# Recognizing a helical surface on a plasmid stabilization protein

A protein surface that places hydrophobic side chains beside exposed backbone and charges of both signs poses a mixed chemical problem. A binder must cover the nonpolar groups while supplying partners for the polar ones that it takes out of water. The plasmid stabilization protein of Chryseobacterium koreense presents such a site on two helices and the short turn between them, and the binder here is an antibody Fv.

Target sequence: MIYEVINKELVDEDLFEGAYYYAQISIELSNRFLDEFHIAREFISKFPYANDEIYGENIRLHLLLKFPYHIHYVIDEERKQVIVLAVIFGKMGNIDFSRRK

Starting antibody: VH: EVQLQESGPSLVKPSQTLSLTCSVTGDSITKDSWSWIRKFPGNKLEYMGYIFFFGSTNYHPSLKSRISITRDTSKNQHYLQLSSVTTEDTATYYCANSRGEYWGEGTLVTVSA VL: DIVLTQSPATLSVTPGDSVSLSCRASQSVDDDLHWYQQKSHESPRLLIKYADTLMSGIPSRFSGSGSGTDFTLSINSVETEDFGMYFCQQVLINPLTFGGGTKLEIK

This is the structural model for those sequences.
Amino acid sequence: MIYEVINKELVDEDLFEGAYYYAQISIELSNRFLDEFHIAREFISKFPYANDEIYGENIRLHLLLKFPYHIHYVIDEERKQVIVLAVIFGKMGNIDFSRRK
Amino acid sequence: EVQLQESGPSLVKPSQTLSLTCSVTGDSITKDSWSWIRKFPGNKLEYMGYIFFFGSTNYHPSLKSRISITRDTSKNQHYLQLSSVTTEDTATYYCANSRGEYWGEGTLVTVSA
Amino acid sequence: DIVLTQSPATLSVTPGDSVSLSCRASQSVDDDLHWYQQKSHESPRLLIKYADTLMSGIPSRFSGSGSGTDFTLSINSVETEDFGMYFCQQVLINPLTFGGGTKLEIK
Repeated sequence: MIYEVINKELVDEDLFEGAYYYAQISIELSNRFLDEFHIAREFISKFPYANDEIYGENIRLHLLLKFPYHIHYVIDEERKQVIVLAVIFGKMGNIDFSRRK
Repeated sequence: EVQLQESGPSLVKPSQTLSLTCSVTGDSITKDSWSWIRKFPGNKLEYMGYIFFFGSTNYHPSLKSRISITRDTSKNQHYLQLSSVTTEDTATYYCANSRGEYWGEGTLVTVSA
Repeated sequence: DIVLTQSPATLSVTPGDSVSLSCRASQSVDDDLHWYQQKSHESPRLLIKYADTLMSGIPSRFSGSGSGTDFTLSINSVETEDFGMYFCQQVLINPLTFGGGTKLEIK
């Protein structure tokens, strides 16, 4: 089963920040970061339940393979959709998901 | 399929500004980052810089005071300006996507009095 | 800046020969090295990304190997269409840099 992946409004900003950070090192590192995100989107589209929910919440995390970034998403089973809420650096502090849901 | 084509003058006088256009067809330039590369006589390649998909730029340090890369998303074009040229700027100029997958045909620019 | 030294500068071969082209980096670039081919009157063509990953549409006679500072592009049984310039490029750290090239020519 393939789920439609939908990015919430602030996800583009998250991707910009990550890609821009890596581009200061090299443009190719920025390209790898974006490619890893696209590979991860494809994975969670096919296997949305492969990642467990975060304790006490319906939010799931998917780690990028080569980058310390987490994809935060929820599953809308009725619509067969994966809703990406954030793509953020894994060491960042508390994240307020209320503005992203 | 994505295609790139450079255009601009083939002859520029010393001290003038070299201005080139890269026209992109087959996809929006907002979906990728775009680079300028030049090849000098003697087959030496130099990566000049890029314009990021959100519009910011990064330039080779040796060119930073003279180079400007800009874009017009409505025309699906990006541009190179190199000011205060000398004969050492004579080269074939290429535009490419930042991954090096798509290249323009290249345009020879000769800087001569 | 990371300097890439390609050798030999010119390699003269007969079609059917197998060849290896060398690229040496002035410091480790991990696997962040690409190989390009440029034939006369053509634009560069990306052959191999990340040292050993062959691009789609590139013949399997091309292969890449190496990591760190020493990299090799190999062509098994050179064909007449393979003659031209070959460049390595490091993509680890800005400014991105190219090697000086190896000219593959008919003997």

All structures and outcomes here come from a predictive model, not from measurement, and real binding may differ. Residues are numbered sequentially along each chain, not by an antibody convention. Each design is made from, and compared with, the best one so far, called the reference.

## Around the turn between the helices

The first design combines heavy-chain S33R and F53Y with light-chain N94L. In the reference, heavy-chain Ser33 grazes target Ile27, and heavy-chain Phe53 rests on target Ala19 and Leu34. Light-chain Asn94 lies against target Ser26, hydrogen-bonds to the backbone of target Ala23, and pairs its own backbone with that of target Ile25. Predicted binding is much weaker, and the model cannot place the antibody reliably. This design alone cannot show which mutation is responsible.

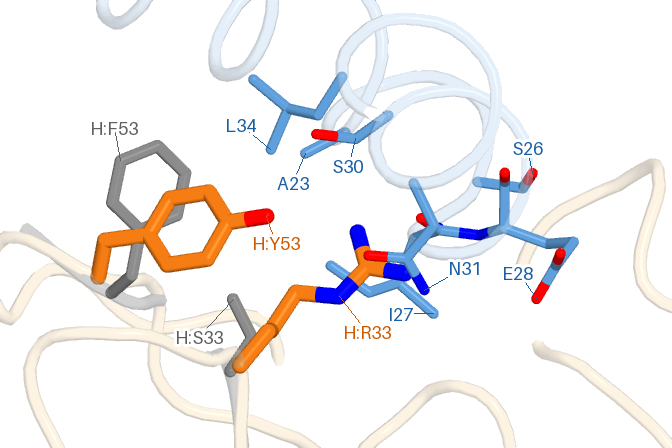
Heavy-chain F53Y and S33R are overlaid on the reference pose, with old side chains gray, new ones orange, and target residues, including Ile27, Asn31 and Leu34, blue. Each close-up shows one of several predicted models, with close polar atoms joined by dashes; the discussion ignores those that don't recur across predictions.

Light-chain V91H replaces a valine that touches target Glu28 and hydrogen-bonds through its backbone to target Ser26. The result is a far poorer predicted binder with no dependable pose. Histidine has the same backbone groups, so the likely difficulty is fitting its larger ring beside the glutamate.

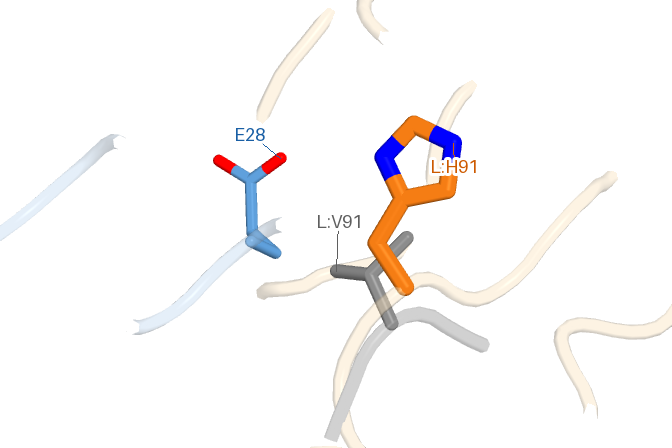
Light-chain V91H is shown beside target Glu28.

Light-chain N94L is next made alone, changing the asparagine that meets target Ala23, Ile25 and Ser26. It is predicted to weaken binding greatly, leaving the complex ill defined. A branched hydrocarbon may sit poorly against the polar backbone of the turn. This mutation could account for the first design's result, although that does not clear the other two.

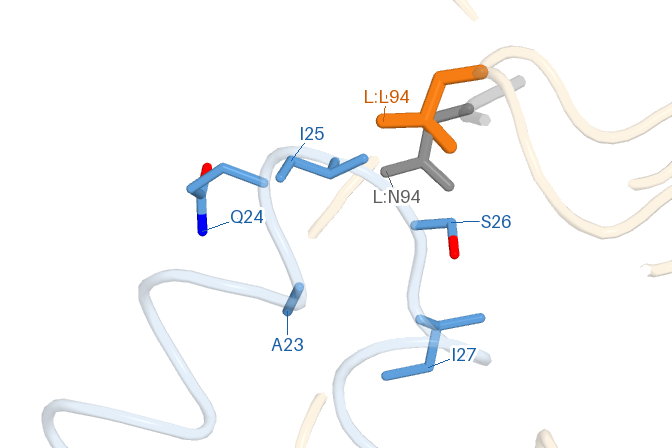
Light-chain N94L is overlaid on the reference pose near target residues Ala23 to Ile27.

Light-chain L96A shortens a leucine that lies against target Ile27. Predicted binding is far weaker, and no clear arrangement emerges. Alanine probably cannot reach the isoleucine and leaves a gap in the hydrophobic packing that the two antibody chains form around it.

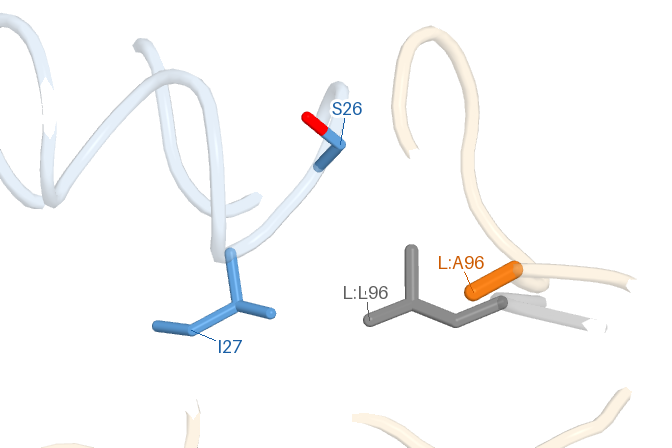
Light-chain L96A is shown with target Ser26 and Ile27.

With light-chain N94K, a lysine takes the place of the asparagine bonded to the backbone of target Ala23 and Ile25. This is a much poorer predicted binder, and its contacts are uncertain. A long, charged side chain may find neither room nor adequate solvation so close to the turn.

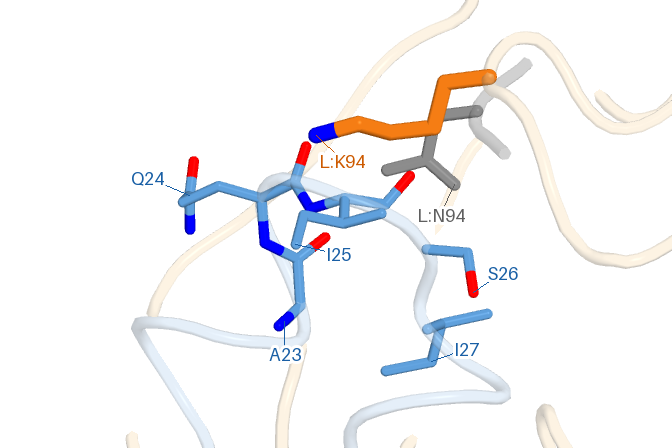
Light-chain N94K is overlaid on the reference pose beside target residues Ala23 to Ile27.

Heavy-chain S33I enlarges the serine that only brushes target Ile27. Predicted binding is much weaker, with no reliable placement of the antibody. A faint contact need not mean spare room, and the branched isoleucine may crowd either the target or neighboring antibody residues.

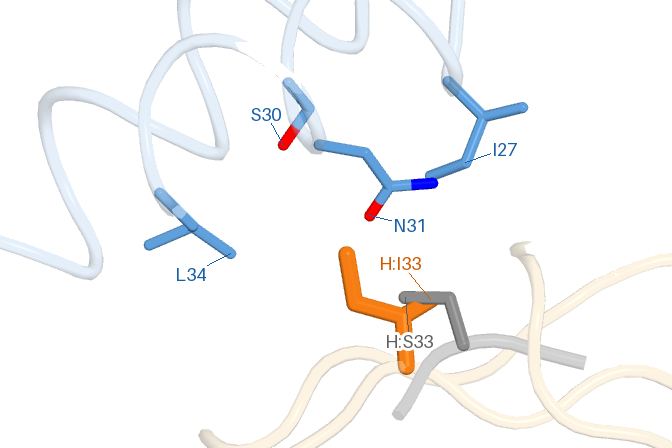
Heavy-chain S33I is shown with target Ile27, Ser30, Asn31 and Leu34.

Light-chain N94P removes both the side-chain amide and the backbone NH of the residue that meets target Ala23, Ile25 and Ser26. Predicted binding is about the same, and the reference keeps its asparagine. The antibody shifts, bringing the proline against target Glu28. Heavy-chain Phe52 trades target Phe16 and Ala19 for Ser30, while heavy-chain Phe53 and Phe54 gain target Phe16 and Tyr20, respectively. Heavy-chain Tyr50 loses its bond to the backbone of target Ala23. The new packing may offset the lost hydrogen bonds, so a similar outcome can conceal a different interface.

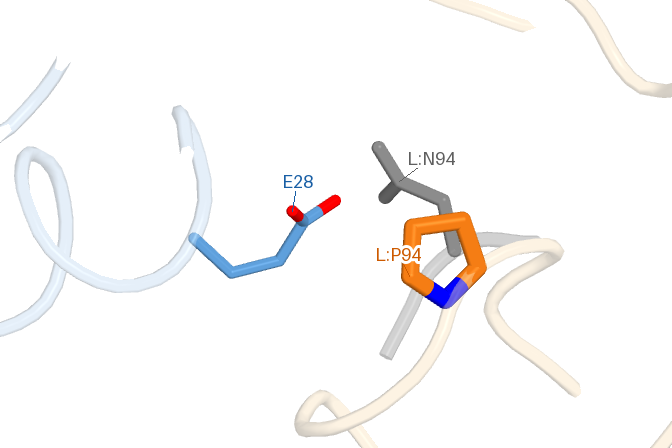
Light-chain N94P is shown near target Glu28, with the reference antibody overlaid on the new pose.

Heavy-chain S33F puts an aromatic ring where serine lightly touches target Ile27. The mutation is predicted to weaken binding severely, and the pose is unresolved. Together with the isoleucine result, this suggests that the position lacks space for a bulky group, whether branched or flat.

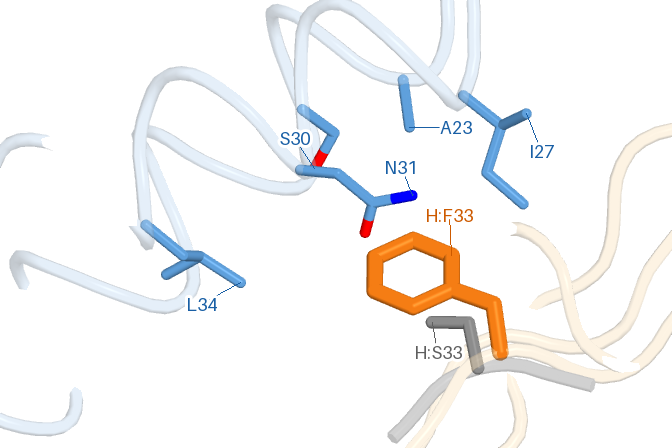
Heavy-chain S33F is shown among target Ala23, Ile27, Ser30, Asn31 and Leu34.

## Along the faces of the helices

The next design joins heavy-chain S56Y and S98T with light-chain Y50F. Heavy-chain Ser56 skims target Tyr20, and heavy-chain Ser98 touches target Ile27 and hydrogen-bonds to target Asn31. Light-chain Tyr50 lies against target Glu28 and Arg32 and hydrogen-bonds to both. The combination is a poorer predicted binder, with no trustworthy set of contacts. Losing the tyrosine hydroxyl beside two charged residues is a plausible cost, but so is the added bulk at either serine, and these effects are not separated.

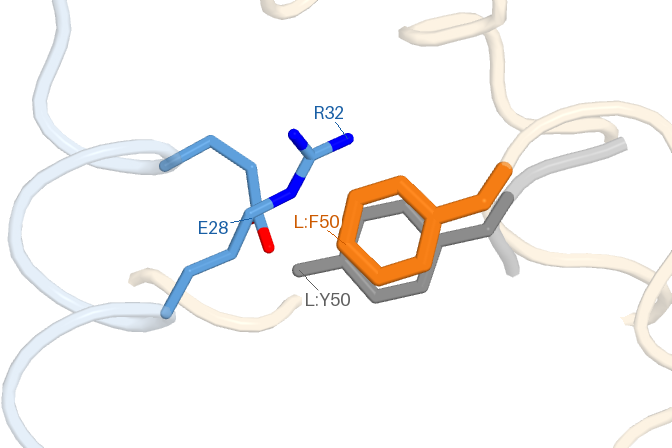
Light-chain Y50F is shown with target Glu28 and Arg32.

Heavy-chain Y50E replaces a tyrosine that covers target Ile27 and hydrogen-bonds to the backbone of target Ala23. Predicted binding is far weaker, and the model finds no convincing complex. Glutamate probably fills neither role, since its carboxylate is costly to bury beside isoleucine and cannot donate a hydrogen bond to a backbone carbonyl.

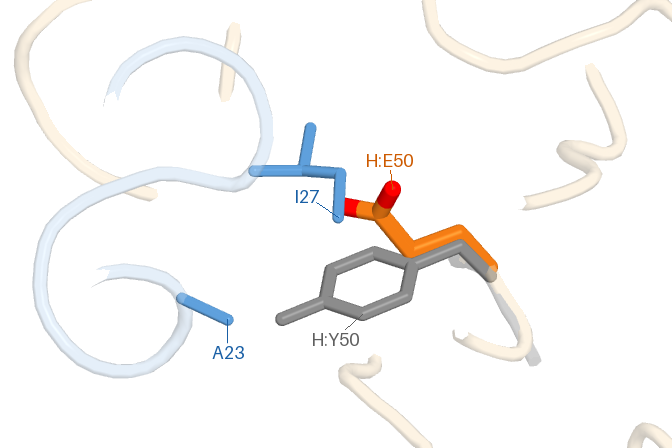
Heavy-chain Y50E is overlaid on the reference pose near target Ala23 and Ile27.

Heavy-chain F53Y, now alone, adds a hydroxyl to the ring resting on target Ala19 and Leu34. This design is a better predicted binder and becomes the reference. The tyrosine keeps both contacts, while the backbone of light-chain Leu92 loses a hydrogen bond to target Ser26, so the contacts do not explain the gain. In the first design, the accompanying mutations evidently mask this benefit.

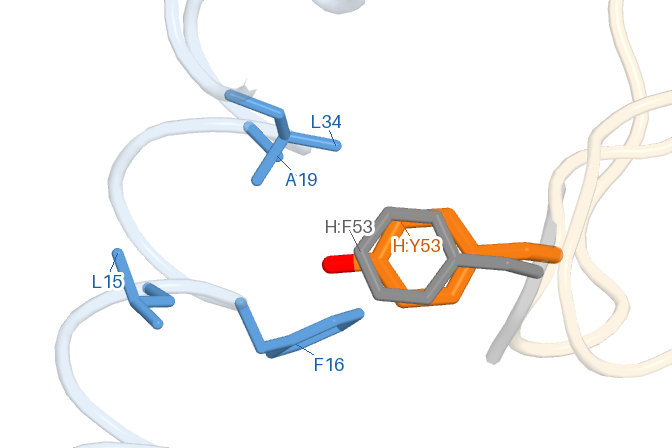
Heavy-chain F53Y is shown with target Leu15, Phe16, Ala19 and Leu34.

## The light chain and the charged patch

Light-chain V91W introduces an indole at the valine that contacts target Glu28 and bonds through its backbone to target Ser26. It is predicted to weaken binding greatly, and the antibody has no well-defined position. Histidine and tryptophan differ in polarity yet fare alike, which points to limited space as the likely cause.

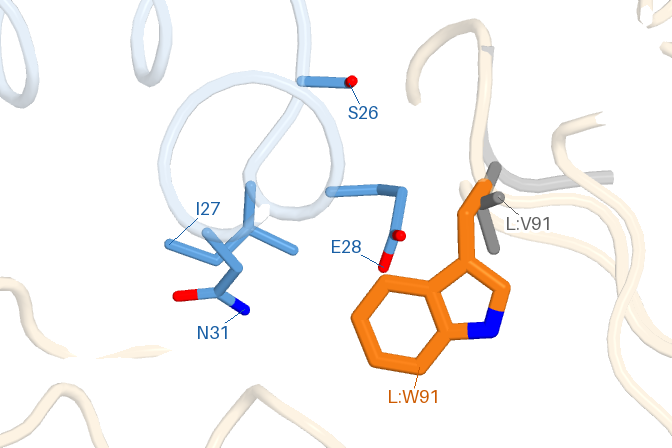
Light-chain V91W is shown with target Ser26, Ile27, Glu28 and Asn31.

Light-chain D32Y exchanges an aspartate, salt-bridged to target Arg32, for tyrosine. Predicted binding is stronger, and the mutation joins heavy-chain F53Y in the reference. The tyrosine lies against target Leu29 and Arg32 and hydrogen-bonds to the arginine. The backbone bond from light-chain Leu92 to target Ser26 also returns. Because light-chain Asp31 still pairs with the arginine, the ring probably adds packing without leaving that charge uncompensated.

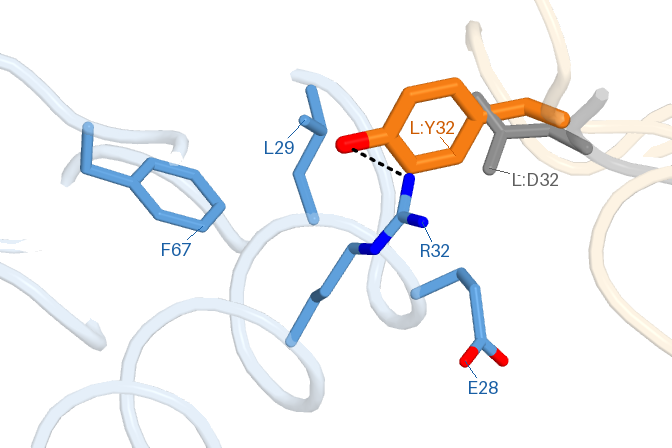
Light-chain D32Y is shown with target Glu28, Leu29, Arg32 and Phe67.

## The heavy-chain loops

Heavy-chain D32G, F54D and G100S are made together. Of the three original residues, only Phe54 has a steady partner, target Phe16. The set is predicted to strengthen binding, and all three mutations pass into the reference. Heavy-chain Asp54 still touches target Phe16, while the new glycine and serine make no lasting target contact.

Elsewhere, heavy-chain Tyr53 exchanges target Leu34 for Phe16, and heavy-chain Arg99 gains a hydrogen bond to the backbone of target Asn31. Heavy-chain Ser33 loses touch with target Ile27, and light-chain Asn94 loses its bond to target Ala23. The loops may settle differently against the helices, but no single mutation can be given the credit.

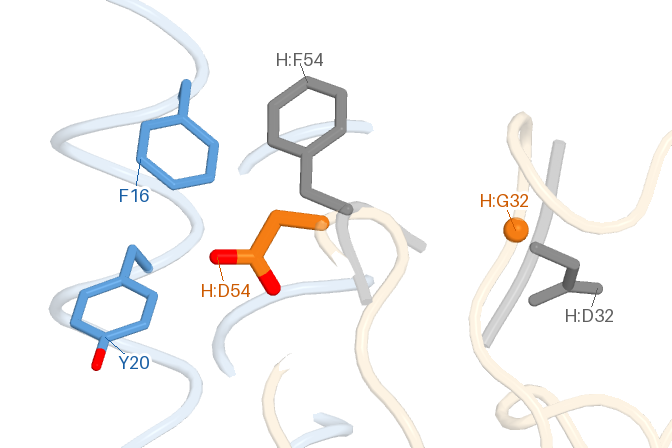
Heavy-chain F54D and D32G are shown with target Phe16 and Tyr20.

Heavy-chain S98L alters the serine that touches target Ile27 and hydrogen-bonds to target Asn31. The design is a much poorer predicted binder, and its geometry cannot be assigned with confidence. Leucine lacks a hydroxyl and needs more room, and either difference could matter this close to the helix.

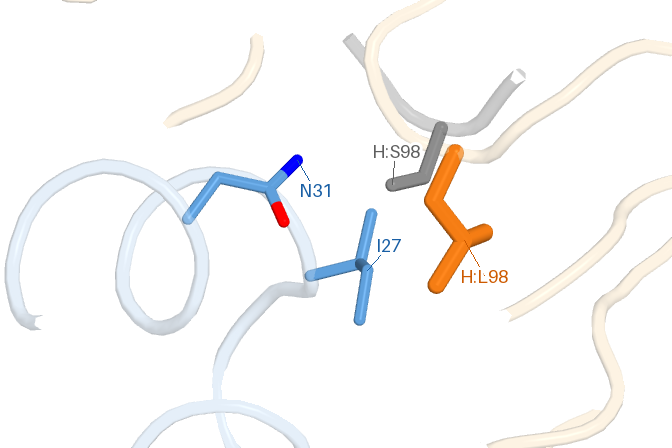
Heavy-chain S98L is shown with target Ile27 and Asn31.

Heavy-chain Y50H substitutes a smaller ring for the tyrosine that spans target Ile27 and the backbone of target Ala23. Predicted binding is weaker. Histidine keeps the isoleucine contact but loses the hydrogen bond, probably because it cannot reach as far. The retained packing may explain why the penalty is milder than with glutamate.

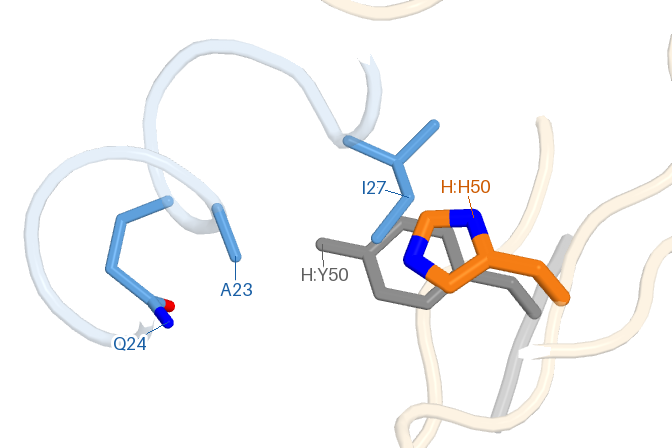
Heavy-chain Y50H is shown with target Ala23, Gln24 and Ile27.

Heavy-chain Y53V places a short, branched side chain where tyrosine now touches target Phe16 and Ala19. Predicted binding is essentially unchanged, and tyrosine stays in the reference. Valine retains only the contact with target Phe16, which suggests that an aromatic ring is dispensable here in this version of the loop.

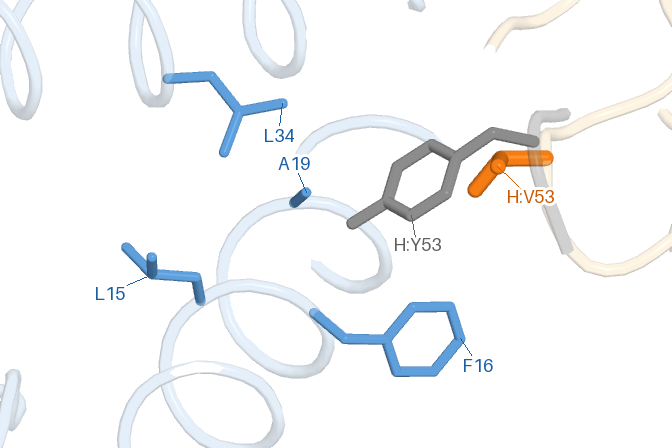
Heavy-chain Y53V is shown with target Leu15, Phe16, Ala19 and Leu34.

## The interface as a whole

The best design carries heavy-chain D32G, F53Y, F54D and G100S together with light-chain D32Y. It is a far better predicted binder than the starting antibody, although confidence in its modelled interface is only moderate.

Final antibody: VH: EVQLQESGPSLVKPSQTLSLTCSVTGDSITKGSWSWIRKFPGNKLEYMGYIFYDGSTNYHPSLKSRISITRDTSKNQHYLQLSSVTTEDTATYYCANSRSEYWGEGTLVTVSA VL: DIVLTQSPATLSVTPGDSVSLSCRASQSVDDYLHWYQQKSHESPRLLIKYADTLMSGIPSRFSGSGSGTDFTLSINSVETEDFGMYFCQQVLINPLTFGGGTKLEIK

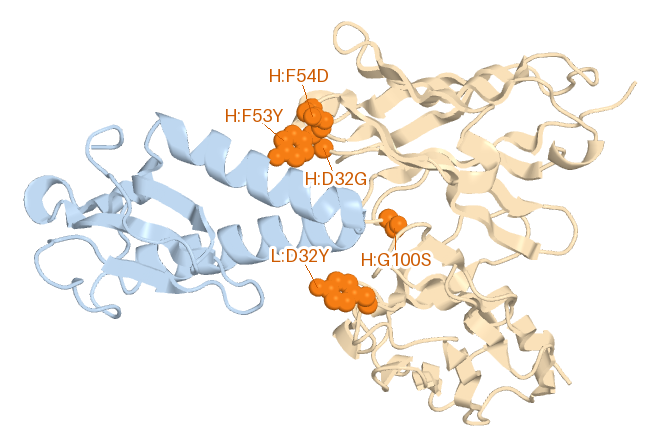
The final complex is shown with the target pale blue, the antibody pale orange, and side chains that differ from the start as orange spheres.

The predictions favor close packing around target Ile27, supplied by light-chain Leu96 and by heavy-chain Tyr50, which also hydrogen-bonds to the target backbone. The shorter replacements tried at these positions are disfavored. Heavy-chain Phe52 spreads from the same isoleucine across the adjacent helix, though no mutation tests its importance. Nearby, the predictions favor compact side chains, with serine at heavy-chain positions 33 and 98 and valine at light-chain position 91, and argue against adding bulk. At the turn, light-chain position 94 accepts asparagine, or proline with a shifted pose, but not leucine or lysine.

On the charged patch, the favored arrangement surrounds target Arg32 with one carboxylate, light-chain Asp31, and the rings of light-chain Tyr32 and Tyr50. Heavy-chain Arg99, also untested, pairs with target Asp35. The edge near target Phe16 appears more tolerant, accepting tyrosine or valine at heavy-chain position 53 and, as part of a combined change, aspartate at position 54. Overall, the predictions favor preserving the close fit around target Ile27 and seeking further contacts on its flanks.